# Tuning a nanobody against a prophage protein

The target is a prophage protein, possibly a single domain of it: MRDFTLRFSDKADFRAFLRKLNWEEDEELQNAVLVDEIGFTFRETDVSDDGEPEYTRNEGYFVNIRLLDDGFDDSVFREWVVTPERPLREWF

The starting nanobody, numbered sequentially along its chain: EVQLVESGGGVVQPGGSLRLSCAASGFTFSSYNMYWYRQAAGIERELIASINSRGRIYYVDSVKGRFTISRDNSENTMYLQMNSLRAEDTGLYYCARLSDIVVTPSDPDIYWGQGTLVTVSS

Predicted starting complex, target first:
């Protein structure tokens, strides 16, 4: 198995990517690729009125991909791949 | 690697005092909001105090006036001075820092220390 984190500008950009792959019509692709759609991420602000964390949205719309097939050609994802210092969310 | 190490817990009589420390490493301590949580047996961890990167302080009502949070950015250390301790203050005390990137704001990933045990004997 191989794991990737992808970064898009927003949800519409991710949907356009899926259409480019013909995702909705390609059952083999859907069975070979797990998708964890994370979405926008956030960072803590340095200001809090009530002691609870407060947040600002980061740039980027993130999606985790897990390739189940070792022979799958991952070149289709490479334009969007990013390497965060730690995983945004763990797979089960 | 982000590390948080609590110390200063112990056994104390009601009305007594303890001073907890949180030694931080692996990040620019002065740039981060820092938090104290506690956990009594059978209860979820609860926020008790926070100090933001600019020094703004918050306390929950149950500790206000008895506990004092502070930070020493030159020593990468946060403190919790606990006075007038009560039996209900017994529990594990954790310092905490939020992850740089939060996926779920209602349940953010948090860096925790291992905790330091405070027991207020009856």
């Amino acid at each position: 198995m191989r794991d990737f984190t992808l970064r898009f500008s927003d949800k519409a950009d991710f949907r356009a990517f899926l259409r480019k792959l013909n995702w909705e019509e390609d059952e083999e692709l859907q069975n070979a690729v797990l998708v964890d759609e994370i979405g926008f991420t956030f960072r803590e602000t340095d200001v809090s009125d009530d002691g609870e964390p407060e947040y600002t949205r980061n740039e980027g719309y993130f999606v985790n991909i897990r390739l189940l097939d070792d022979g799958f050609d991952d070149s289709v994802f490479r334009e969007w791949v990013v390497t965060p210092e730690r995983p945004l969310r763990e797979w089960f | 690697e982000v590390q948080l190490v609590e110390s200063g817990g112990g056994v104390v009589q009601p009305g007594g005092s303890l001073r907890l420390s949180c030694a931080a490493s692996g990040f620019t301590f002065s740039s981060y909001n820092m938090y104290w949580y506690r956990q009594a047996a059978g209860i979820e961890r609860e926020l008790i105090a926070s100090i933001n990167s600019r020094g703004r302080i918050y306390y929950v009502d149950s500790v206000k006036g008895r506990f004092t949070i502070s930070r020493d950015n030159s020593e990468n250390t946060m403190y919790l001075q606990m006075n007038s301790l009560r039996a209900e203050d017994t529990g594990l005390y954790y310092c905490a820092r939020l992850s740089d990137i939060v996926v779920t704001p209602s349940d953010p990933d948090i860096y925790w220390g291992q905790g330091t045990l405070v027991t207020v004997s009856s």

Nothing here is measured in a lab: every structure and every outcome is a computed prediction.

## 1. V102M

The predicted interface with V102M is likely worse than that of the starting design. In the nanobody's CDR3 loop, V102 forms a backbone-to-backbone hydrogen bond with target F42 and rests its side chain against target F42 and Y55. Methionine is also hydrophobic, but it is longer and lacks the beta branch that favors an extended backbone, which may matter beside a target strand. The mutant cannot be placed reliably on the target, and valine stays.

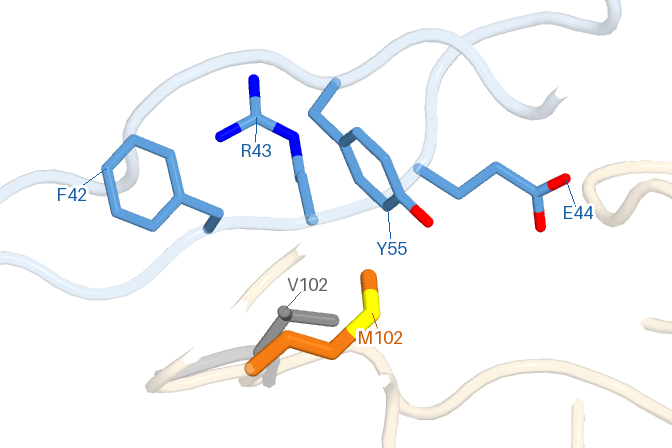
V102M near target F42, R43, E44 and Y55, with the old side chain in gray, the new one in orange and target residues in blue. Each close-up shows one of several predicted models, with close polar atoms joined by dashes; the text counts only contacts that most of the models share.

## 2. N33D and Y35H

Introduce N33D and Y35H, and what you get is a decline in predicted binding. Both original CDR1 residues hydrogen-bond to target E44, and Y35 also lies against target P53. The mutant has no dependable bound structure. Aspartate would put a negative charge beside the glutamate, and histidine might not reach as far as tyrosine, so either could be responsible. Neither is kept.

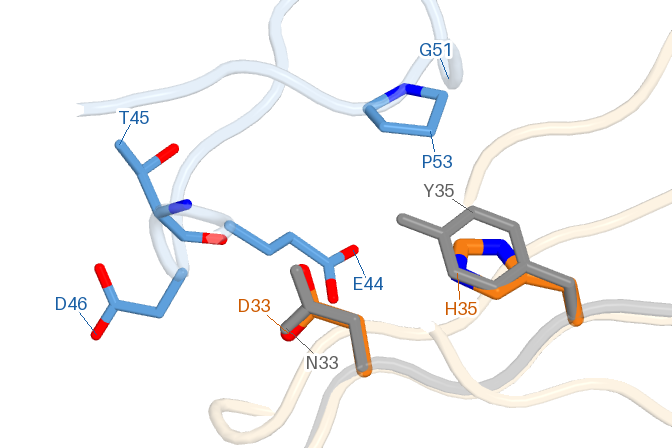
N33D and Y35H laid onto the earlier design's pose, with target E44, T45, D46, G51 and P53.

## 3. Y35N and N52K

Relative to the best design so far, the mutant with Y35N and N52K is predicted to bind worse, and its position on the target is uncertain. Asparagine is probably too short to replace the tyrosine's contacts with target E44 and P53. In CDR2, N52 only grazes target D46 and V47. A lysine there might seem suited to the nearby acid, but the pair brings no net benefit and is dropped.

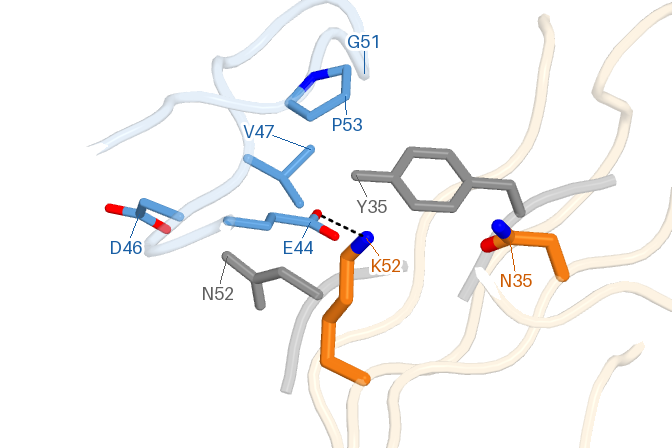
Y35N and N52K beside target E44, D46, V47, G51 and P53.

## 4. N33P and R54K

With N33P and R54K, the modelled interface is likely worse than that of the best design so far. No clear binding mode emerges. Binder R54, in CDR2, has no consistent target contact, and lysine preserves its charge. Suspicion therefore falls on proline, which cannot donate N33's hydrogen bond to target E44 and may reshape CDR1, though the substitutions are not tested separately.

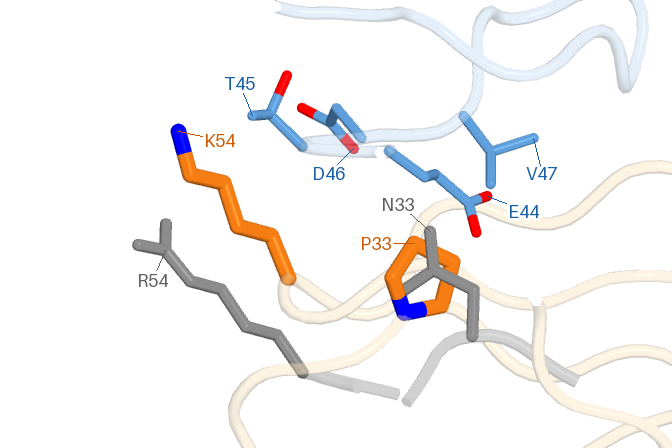
N33P and R54K with target E44, T45, D46 and V47.

## 5. R56K

Make the substitution R56K, and predicted binding hardly shifts. The CDR2 arginine forms a salt bridge with D49 in a target loop, and lysine forms the same bridge. Either long, positively charged side chain appears able to serve this acidic spot. With nothing gained, arginine stays.

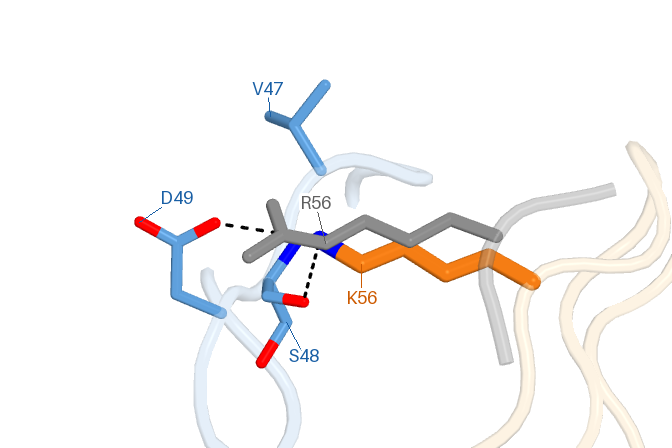
R56K next to target V47, S48 and D49.

## 6. V102Y

Compared with the best design so far, V102Y probably binds worse in the prediction. An aromatic ring might look like a natural partner for target F42 and Y55, but the mutant finds no trustworthy placement. Tyrosine may be too bulky to sit where valine does while letting the binder's backbone pair with F42. It is not carried forward.

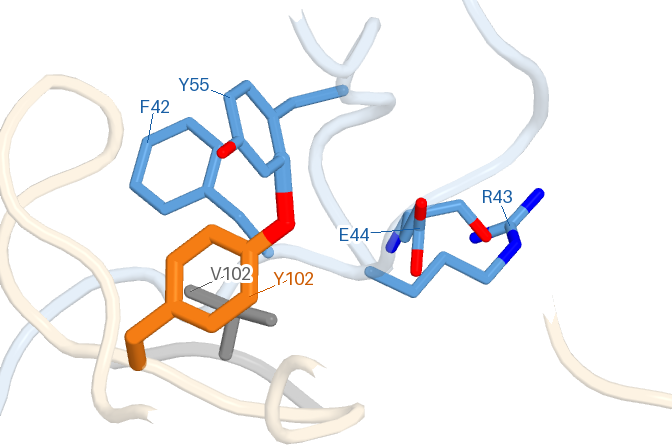
V102Y alongside target F42, R43, E44 and Y55.

## 7. N33Q and P105F

The computed interface for N33Q with P105F is likely poorer than that of the best design so far. Glutamine keeps the amide that N33 offers target E44, but pushes it one carbon farther out. In CDR3, P105 nestles against target F42 and Y55, with a backbone hydrogen bond to Y55. Phenylalanine adds bulk and removes proline's rigidity. Either change could disturb the fit, and the mutant's contacts are too uncertain to say which.

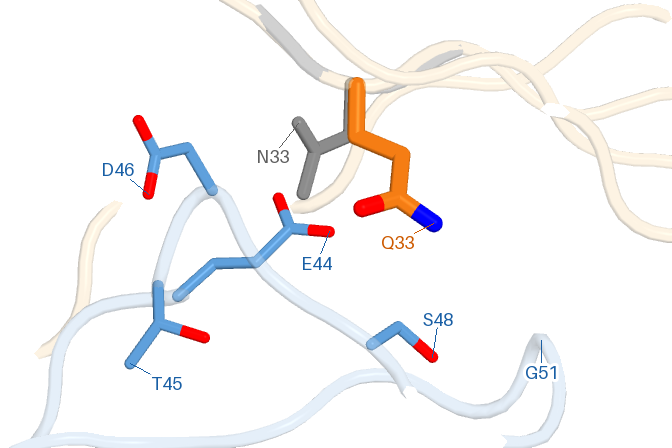
N33Q laid onto the earlier design's pose, with target E44, T45, D46, S48 and G51.

## 8. R56N and D100P

Put in R56N and D100P, and expected binding stays about level. Binder N56 loses the salt bridge to target D49. In CDR3, P100 brushes target F42 and R43 as aspartate did, and now target R86 too, while binder R97 comes close to the like charge of R86. The salt bridge may be dispensable, or proline may offset its loss. The starting design remains the best so far.

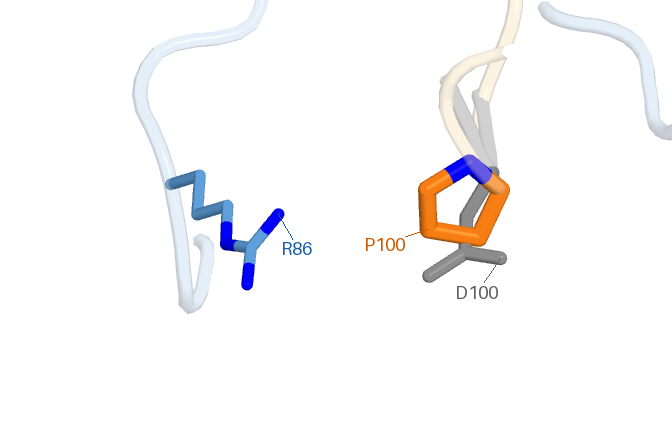
D100P shown with target R86.

## 9. N33L and S53L

Against the best design so far, the combination of N33L and S53L is expected to bind worse. Leucine is close to asparagine in size, but its side chain cannot hydrogen-bond to target E44. Binder S53, in CDR2, has no regular partner on the target. Losing the polar contact is a plausible cause, although the mutant gives no reliable complex to check this against.

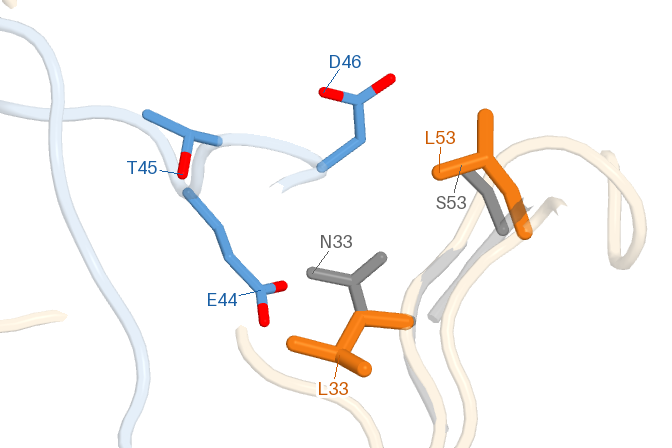
N33L and S53L superimposed on the earlier design's pose, near target E44, T45 and D46.

## 10. N52D and V102E

For N52D with V102E, the predicted interface is likely weaker than that of the best design so far, and the docking is unresolved. Both substitutions add negative charge against a target surface already rich in acids. Binder D52 would sit near target D46, while E102 would replace a hydrophobic contact with target F42 and Y55. Repulsion and the cost of burying a charge could both contribute.

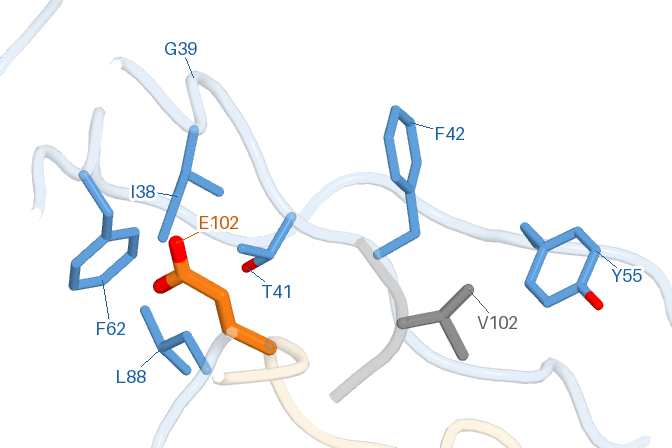
V102E laid onto the earlier design's pose, with target residues including T41, F42, Y55 and L88.

## 11. Y111G

Introduce Y111G, and modelled binding declines. This CDR3 tyrosine both hydrogen-bonds to target R86 and lies against it, a common pairing of an aromatic ring with arginine. Glycine removes the side chain and loosens the backbone, either of which could explain why the mutant lacks a well-defined bound position. Tyrosine stays.

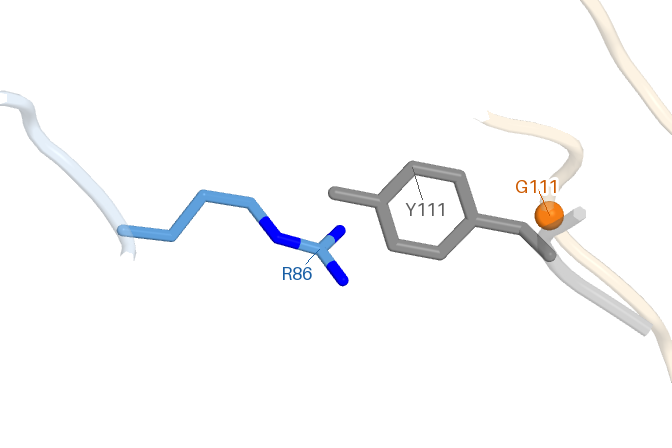
Y111G superimposed on the earlier design's pose, beside target R86.

## 12. I101S

Relative to the best design so far, I101S is predicted to bind far better. The CDR3 isoleucine presses against target T41 and L88, whereas serine only skims T41, F42, N58 and L88.

The gains appear elsewhere in the loop. Binder D100 makes a backbone hydrogen bond to target N58, and target R86 picks up a salt bridge from binder D109 and a backbone hydrogen bond from binder I110. Binder Y35 loses its contact with target P53. The smaller, polar residue may let CDR3 settle in a way that isoleucine obstructed. This mutant becomes the best design so far.

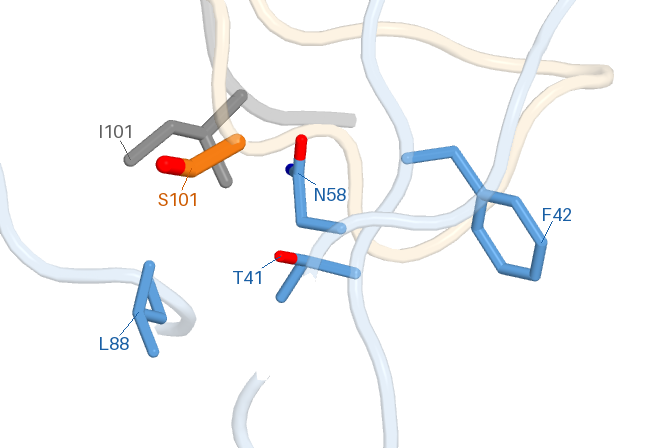
I101S among target T41, F42, N58 and L88.

## 13. N52S and V102I

With N52S and V102I added, the computed interface is likely far better than that of the I101S design. Binder I102 keeps the backbone hydrogen bond to target F42 and the packing against F42 and Y55. Isoleucine retains valine's beta branch and adds one carbon, so it may fill that space more snugly.

In CDR2, N52 had come to hydrogen-bond with the backbone of target D46, while serine makes only light contact with D46 and V47. Binder R56 gains a hydrogen bond to the backbone of target V47, and binder N33 loses one to the backbone of target T45. Neither substitution can be credited alone, and both are carried forward.

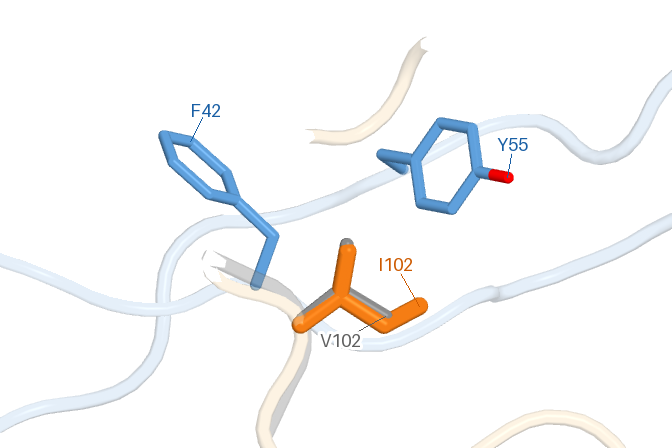
V102I with target F42 and Y55.

## 14. N33V and I102V

Swap in N33V and I102V, and the result is a steep fall in predicted binding, with no convincing bound arrangement. In the best design so far, N33 hydrogen-bonds to target E44 and sits against E44 and V47. Valine's side chain cannot make that bond. I102V restores a residue that fitted target F42 and Y55 earlier, but it may also undo some of the previous gain. Both are discarded.

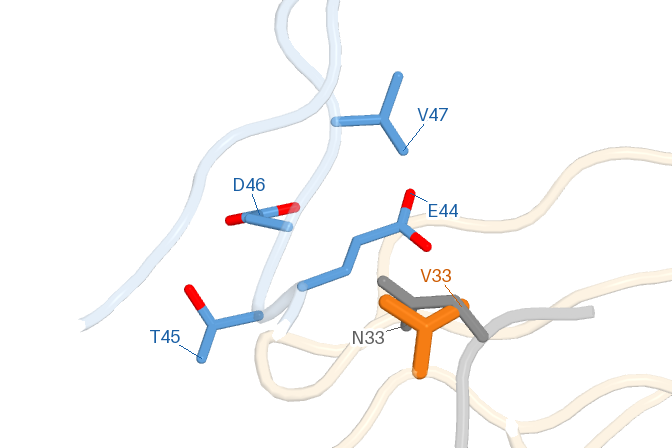
N33V near target E44, T45, D46 and V47.

## 15. N33F and S101V

Next to the best design so far, the mutant with N33F and S101V is expected to bind far worse. Binder F33 spreads over target E44, T45, D46 and P53 but gives up the hydrogen bond to E44. Binder V101 leans on target T41 and L88, as isoleucine once did.

Nearby, binder R54 gains hydrogen bonds and packing with target D46, while binder Y58 loses its packing against target D50 and G51, and binder L98 its packing against E44. The new contacts apparently do not repay the lost ones, and neither substitution is kept.

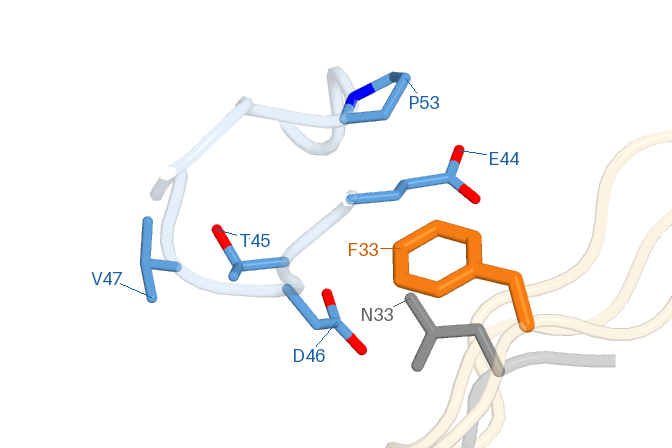
N33F beside target E44, T45, D46, V47 and P53.

## 16. S99E

The predicted interface with S99E is likely far worse than that of the best design so far. In CDR3, S99 makes only glancing contact with target F42, and the mutant cannot be placed with confidence, so the contacts do not explain the size of the drop. A larger, charged side chain might disturb the loop's shape or repel the target's acids. Serine stays.

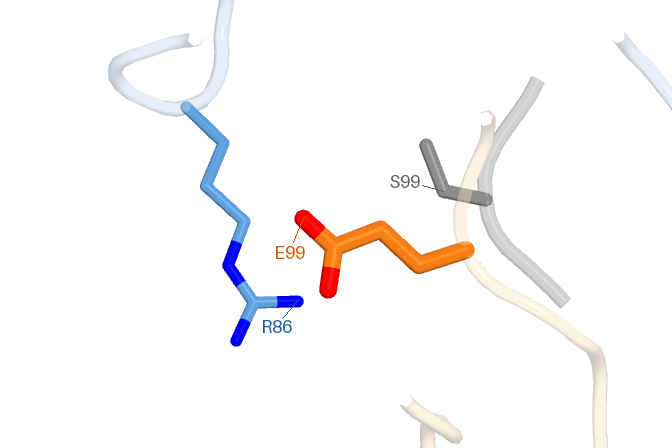
S99E shown with target R86.

## 17. Y58I and V103I

Introduce Y58I and V103I, and computed binding declines sharply. In CDR2, I58 still touches target D49, D50 and G51, but lacks tyrosine's hydrogen bond to the D50 backbone. In CDR3, I103 keeps contact with target I38 but trades L88 for R89. Binder R56 gains packing against target V47. The lost hydrogen bond, the altered CDR3 fit or both may be responsible, and the pair is dropped.

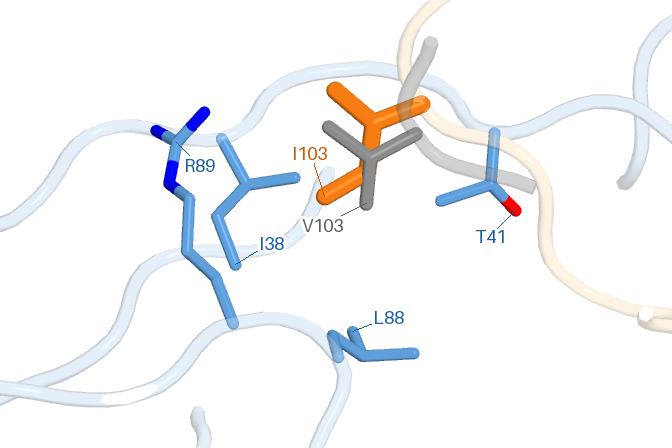
V103I among target I38, T41, L88 and R89.

## What this target wants from a binder

The overall best design carries N52S, I101S and V102I, and is predicted to bind far better than the start.

Its sequence: EVQLVESGGGVVQPGGSLRLSCAASGFTFSSYNMYWYRQAAGIERELIASISSRGRIYYVDSVKGRFTISRDNSENTMYLQMNSLRAEDTGLYYCARLSDSIVTPSDPDIYWGQGTLVTVSS

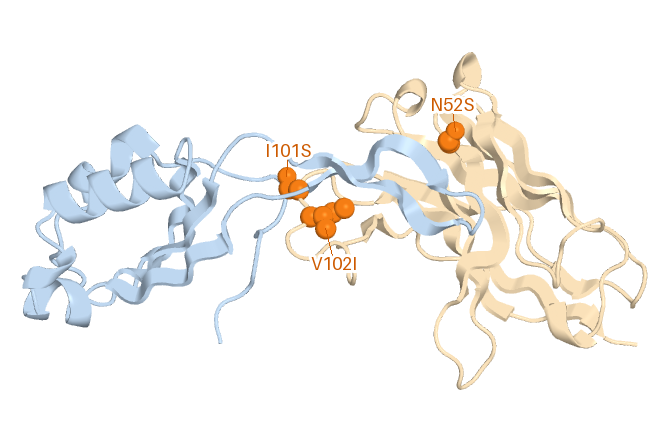
The whole final complex, with the target in pale blue, the binder in pale orange and the side chains that differ from the start as orange spheres.

The predictions favor a CDR3 that pairs its backbone with target F42 and covers F42 and Y55 with compact hydrophobic side chains. That means a beta-branched residue at binder position 102, isoleucine in the best design, supported by L98 and P105, with V103 against target I38 and L88. Small serines are favored at binder positions 99 and 101, while binder D109, I110 and Y111 gather around target R86, with the tyrosine now hydrogen-bonding to target E85.

Along the target's acidic stretch from E44 to D50, the predictions favor polar partners: binder N33 for target E44, and binder Y58 for the D50 backbone. The best design also has S52, Y35 against target V47, and R56 bridging to target D46 and D49, although position 56 tolerates change in the starting design.

They disfavor methionine or tyrosine at binder position 102, isoleucine at 101, glutamate at 99 and glycine at 111. Every mutant that replaces N33 or adds an acid near the acidic stretch is also predicted to bind worse, so both are best avoided, though that evidence comes from paired substitutions.